User: How can a small helical binder cover a surface where nonpolar side chains sit right beside polar and charged ones? The target is a DUF302 domain-containing protein from Bacillota, and the binder has 66 residues in three helices.

Target sequence: MANGPFIPYKMVSWLTTVREDIPTGLSYEALVTAFERKMGHWDRDAETALVKEHASWDKVQQAFDQMAGSHGLMIFSKIDQGRLVSLHNGIKKCVLYIVGNGVVAEPILTIDIRASLFVPFRVCLYDNGNPAGAIISYERPSSFLATLNQSALYPYGSLLDHRMNGVVQCILRKCQNQTL

Starting binder: SKEVETFLKIMTRRDRQLVLPDAQAKLAQLKAELAAATGKATIADLKSKISTVEAIIAGLKEALAQ

Structure prediction before any mutation:
């Protein structure tokens, strides 16, 4: 079957998502370090090689399992926004990450290719002087996947929510064993 | 089903443990919506969603019982 609806003309949708803004009690720099320790690292060269050799899906899954962090997520991109914009009108502490897991994304995109807009998903870390410390900010994957109205996507949204919350809870020192 | 097997294959046991209560809550929500629904199209859509979530729950329970 097709992996999403056919769009025969311009369509506009108004979306409601759920954004979490979570004070961590950490400095910006400590939060960045803690976040990056919990995430895996996407290896672009490894992915390129898998594609060029037309690797089996089992081999892809093994490679991505090795890239993944402790909660099954990895950083695909980091944009240090604060580096550049701090050159003008004072220091700004903010960074944007694009995070996810390509093995989880595959069935999501098979169900509805429009999900390419949403996965991998955004996480921002920032500090604007909040007394409660630097902030983790992200949209819940379940909330943006739900906008596609595909009930088969529900378990993937729930899965990604829990994996991301696992990272957050470990940073907040409320970590529970995630691998029982 | 093959769809249920696909999503279970990418999930750890911990993932399944955390997703199951969410799926049960979602089913209860959909059943409440169905009980309040009027209109044939809305009722048919809700019944389809309920069937999908029921299959997800059954698969999660079976996988966790092993």

Model: It has to bury the nonpolar groups while leaving the polar ones a partner or access to water. Every structure and binding outcome here comes from computation rather than experiment.

At the start, binder Phe7, Ile10, Met11, Val19 and Ile56 cover a patch around target Pro155, Tyr156 and Leu159. Alongside it, binder Asp15 forms a salt bridge with target Arg163, and binder Asp22 hydrogen-bonds to target Ser158 and His162. Each variant is compared with the parent sequence, meaning the best design so far.

User: Estimate whether Asp22→Thr improves, impairs or maintains binding.

Model: It is predicted to impair binding. In binder helix 2, threonine keeps the backbone hydrogen bond to target Tyr154 and the bond to His162, but loses the Ser158 bond and the packing against His162. A single hydroxyl probably cannot bridge both partners as the carboxylate does.

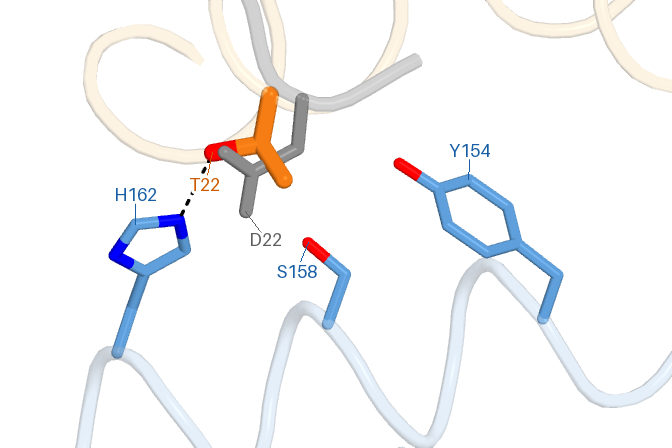
Asp22→Thr, with the old side chain gray, the new one orange, and target Tyr154, Ser158 and His162 blue. The close-ups each come from a single predicted structure, whose polar contacts are dashed; only those that persist from model to model count as bonds in the text.

User: Is it true that Val19→Ser would leave binding unaffected?

Model: No, predicted binding drops sharply. Val19, in binder helix 2, rests against target Ser158 and Leu159, and with serine the binder cannot be placed reliably. A small polar group presumably makes a poor cover for that leucine.

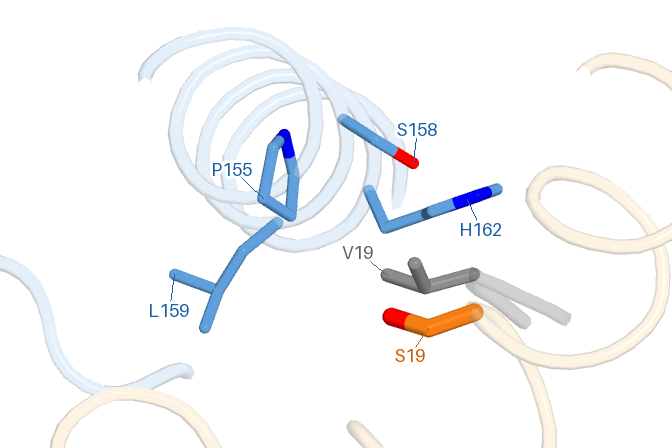
Val19→Ser beside target Pro155, Ser158, Leu159 and His162.

User: What's Asp22→Leu likely to do to binding?

Model: The prediction is a large loss, with no dependable bound arrangement. Leucine is shaped much like aspartate, but its side chain cannot hydrogen-bond to target Ser158 or His162. That may be why it fares worse than threonine, which keeps the histidine bond.

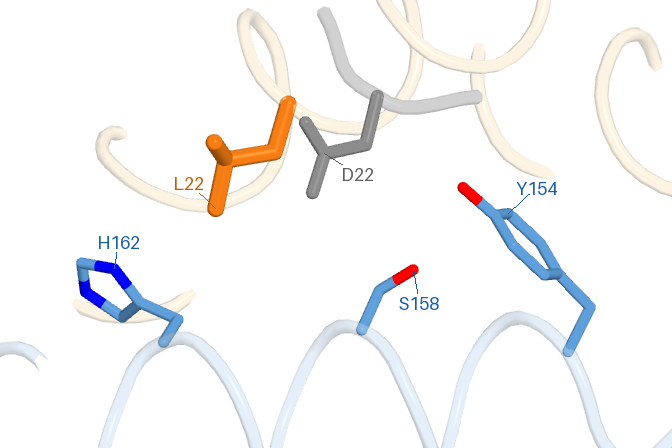
Asp22→Leu beside target Tyr154, Ser158 and His162.

User: Does Arg13→Tyr improve, impair or maintain binding?

Model: It is expected to maintain it. Neither side chain at this position early in helix 2 makes lasting contact with the target, and the parent sequence keeps arginine.

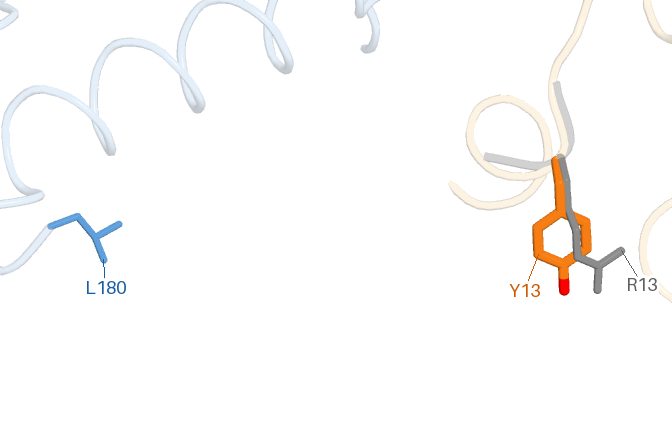
Arg13→Tyr, shown with target Leu180.

User: Would Leu18→Phe + Thr52→Gln leave binding unaffected?

Model: No, modelled binding falls. In helix 2, phenylalanine keeps leucine's packing and backbone hydrogen bond with target His162. In helix 3, glutamine trades threonine's packing against target Ser151 for a hydrogen bond. These contacts don't clearly explain the loss, and either mutation could be responsible.

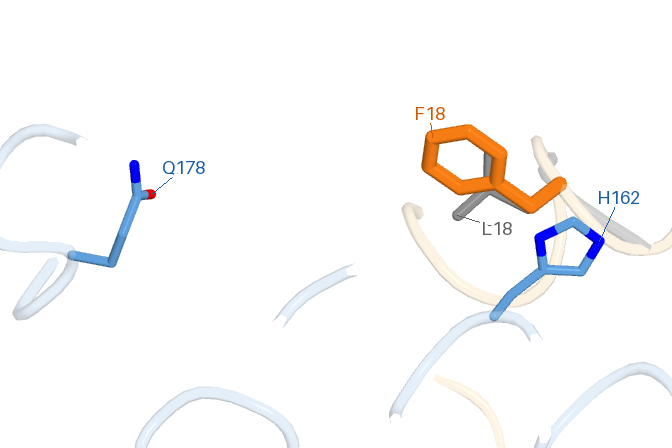
Leu18→Phe, shown with target His162 and Gln178.

User: What's Ile10→Val likely to do?

Model: It is predicted to enhance binding, and Val10 enters the parent sequence. In helix 1, isoleucine touches target Val104, Tyr156 and Leu159, whereas valine touches Val103 and Tyr156 and keeps the backbone hydrogen bond to Arg163. Binder Phe7 gains a backbone hydrogen bond with target Tyr156, and binder Met11 reaches target Pro155. The smaller side chain may let its neighbours settle closer.

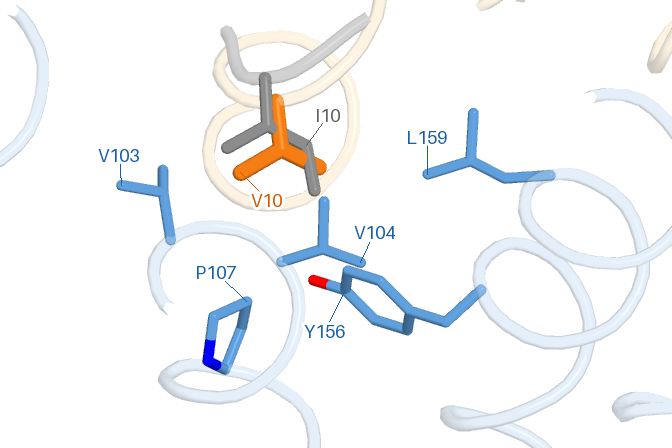
Ile10→Val among target Val103, Val104, Pro107, Tyr156 and Leu159.

User: Estimate the effect of Leu18→Gly on binding.

Model: Computed binding weakens, so Leu18 stays. The backbone hydrogen bond to target His162 survives, but the packing against that residue goes, and binder Met11 loses target Pro155. A new salt bridge from binder Lys9 to target Asp58 appears not to compensate. Glycine may also loosen helix 2.

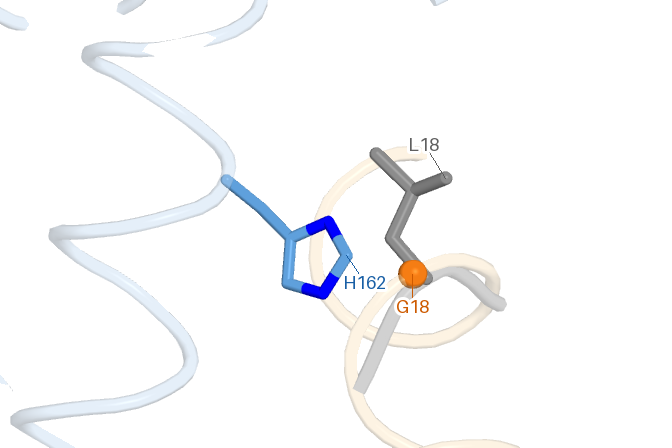
Leu18→Gly beside target His162.

User: Is it true that Ala23→Met + Lys26→Leu would leave binding unaffected?

Model: No, predicted binding rises, and both helix 2 mutations are carried forward. Alanine offers only a backbone hydrogen bond to target Tyr154, while methionine lies against Tyr154 and Pro155. Leucine touches Tyr154 as lysine does.

Binder Asp22 gives up its backbone bond to target Tyr154 but gains packing against Ser158. Binder Val19 reaches target Pro155, and binder Thr52 hydrogen-bonds to target Ser151. Fuller coverage of the tyrosine and proline rings plausibly helps, though this variant doesn't separate the mutations.

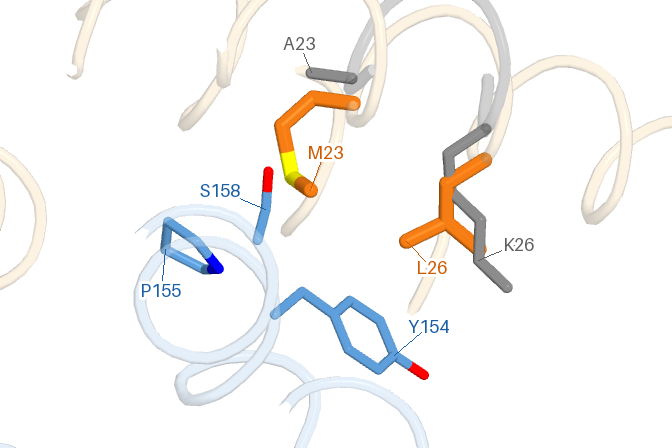
Ala23→Met + Lys26→Leu beside target Tyr154, Pro155 and Ser158.

User: What's Phe7→Val + Met11→Ala likely to do to binding?

Model: Little change is predicted, and neither is kept. In helix 1, valine preserves phenylalanine's contacts with target Pro155 and Tyr156. In the following loop, alanine only grazes target Leu159, where methionine covers both Leu159 and Pro155. Binder Val10 also picks up target Val104. Bulk seems dispensable here, although opposing effects could be cancelling.

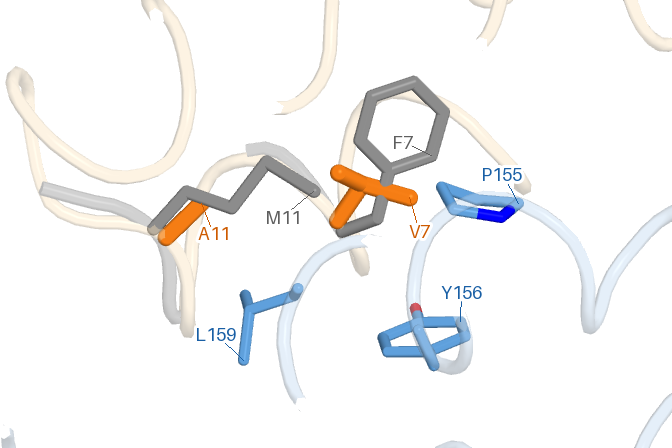
Phe7→Val + Met11→Ala beside target Pro155, Tyr156 and Leu159.

User: Estimate whether Phe7→Leu + Val10→Met improves, impairs or maintains binding.

Model: Modelled binding holds about level, so the parent sequence stands. Leucine still covers target Pro155 and Tyr156, without phenylalanine's backbone hydrogen bond. Methionine keeps target Tyr156, exchanges Val103 for Val104 and Pro107, and loses the backbone bond to Arg163. Binder Met11 also slips off target Pro155. The gains and losses may balance.

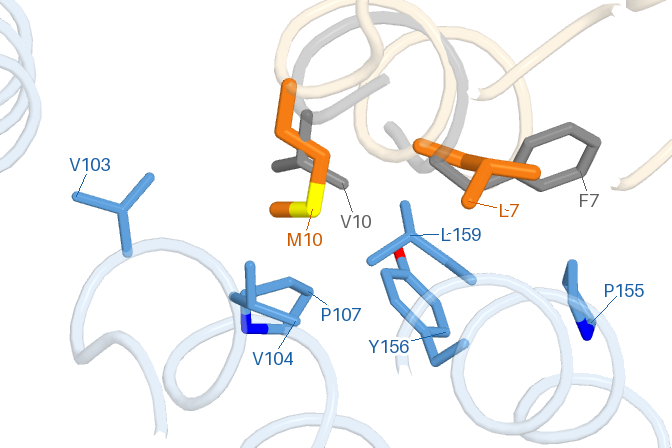
Phe7→Leu + Val10→Met among target Val103, Val104, Pro107, Pro155, Tyr156 and Leu159.

User: Would binding be unaffected by Met23→Val + Leu26→Glu?

Model: No, it is expected to drop. Valine loses methionine's hold on target Tyr154 and Pro155, while glutamate, like leucine, touches Tyr154. Binder Asp22 stops packing against target His162, and binder Thr52 loses its bond to target Ser151 while reaching Ala152. Valine's short reach is a plausible cause, but the new negative charge could also contribute.

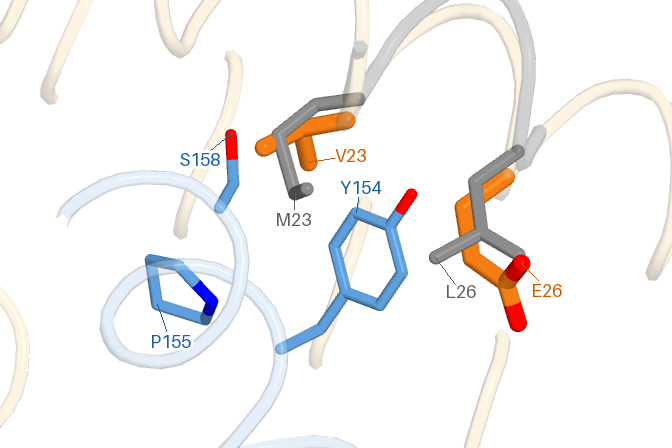
Met23→Val + Leu26→Glu beside target Tyr154, Pro155 and Ser158.

User: What's Phe7→Leu + Leu26→Lys likely to do?

Model: The pair is predicted to enhance binding, and both join the parent sequence. Binder Leu7 keeps the packing against target Pro155 and Tyr156 but lacks the backbone hydrogen bond, and the restored Lys26 still lies against target Tyr154. Packing is lost between binder Met11 and target Pro155, and between binder Asp22 and target His162.

The contacts therefore don't explain the gain, and neither mutation can be credited alone. Lysine may suit its position because its hydrocarbon stem can cover a ring while its charge stays in water.

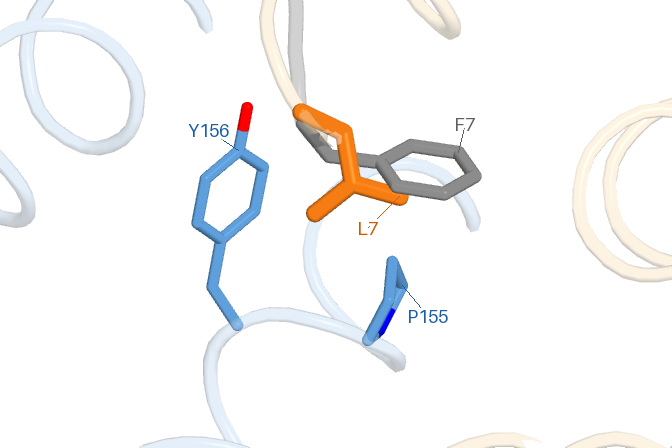
Phe7→Leu beside target Pro155 and Tyr156.

User: Does Glu3→Met + Ala32→Ser improve, impair or maintain binding?

Model: Computed binding is about the same, and neither is adopted. Near the start of helix 1, glutamate only brushes target Tyr156, and methionine only brushes target Ala152. Binder position 32, in helix 2, has no consistent target contact with either side chain.

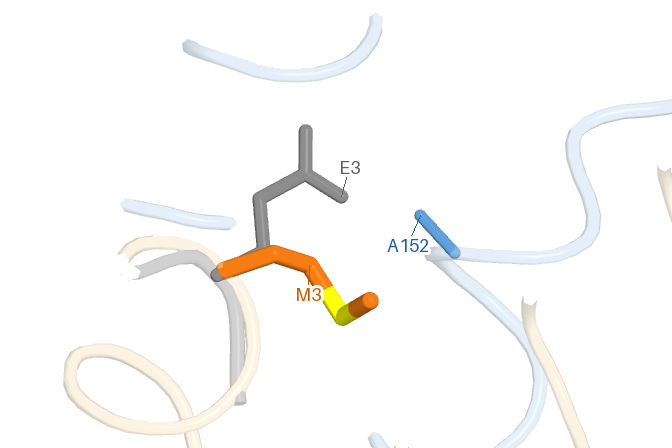
Glu3→Met, shown with target Ala152.

User: Is it true that Leu18→Ser + Asp22→Arg would leave binding unaffected?

Model: No, predicted binding declines. Serine, like leucine, touches and hydrogen-bonds to target His162. Arginine rests against target Ser158 but loses aspartate's hydrogen bonds to Ser158 and His162, and binder Met11 comes away from target Leu159. The result fits the other replacements of binder Asp22, although removing Leu18 may cost something too.

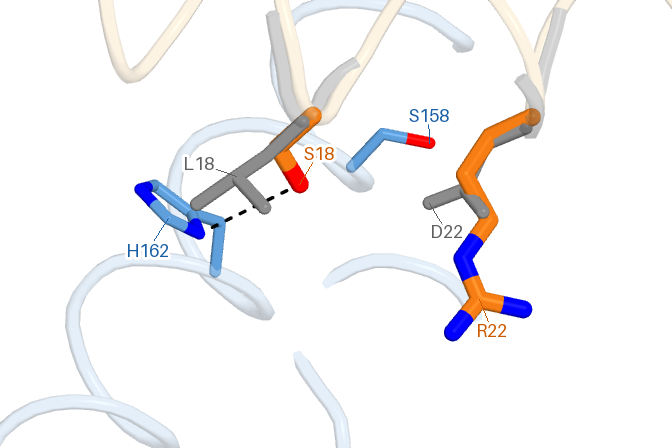
Leu18→Ser + Asp22→Arg beside target Ser158 and His162.

User: What's Thr6→Lys likely to do to binding?

Model: Essentially nothing, by the prediction, so threonine stays. In helix 1, lysine keeps threonine's contact with target Pro107 and adds a salt bridge to target Glu106. Surface salt bridges often yield little because both charges are already well hydrated, which may apply here.

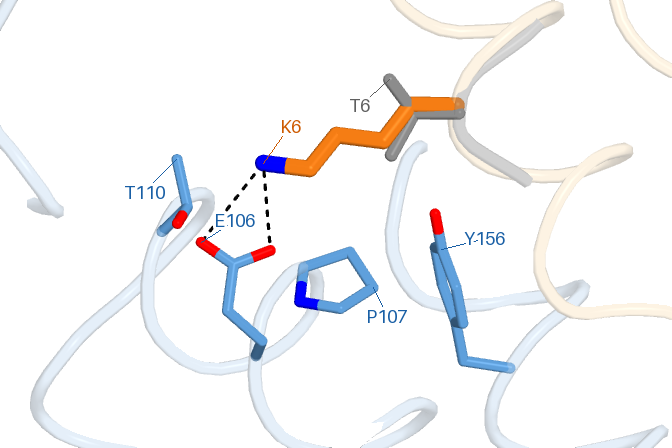
Thr6→Lys, shown with target Glu106, Pro107, Thr110 and Tyr156.

User: Which design ranks best overall?

Model: The one carrying Phe7→Leu + Ile10→Val + Ala23→Met, with position 26 back at its original lysine. Its predicted binding is far better than the starting binder's, and its interface is modelled with confidence.

Final binder: SKEVETLLKVMTRRDRQLVLPDMQAKLAQLKAELAAATGKATIADLKSKISTVEAIIAGLKEALAQ

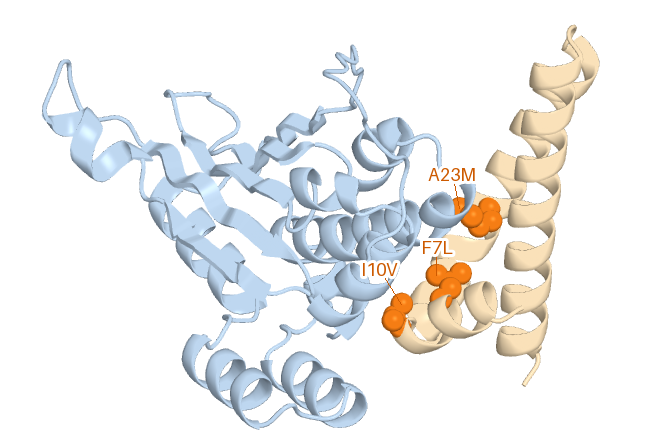
The whole final complex, with the target pale blue, the binder pale orange and the side chains that differ from the start as orange spheres.

User: What does this target want from a binder?

Model: The predictions favor nonpolar cover for target Tyr154, Pro155, Tyr156 and Leu159, with hydrogen bonds beside it. Binder helix 2 carries much of this: Val19 against target Pro155 and Leu159, Leu18 against target His162, and Asp22 bridging target Ser158 and His162. Binder Met23 and Lys26 cover target Tyr154, though their support comes from paired mutations. The salt bridge from binder Asp15 to target Arg163 and the helix 3 contacts from Lys49, Thr52, Val53 and Ile56 extend the interface, but their individual worth is untested.

In helix 1, the predictions favor valine over isoleucine at position 10 and accept several nonpolar side chains at position 7. The changes tried at binder positions 3, 6, 13 and 32 make little predicted difference. The predictions argue against serine at 19, glycine at 18, valine at 23 together with glutamate at 26, and giving up the carboxylate at 22.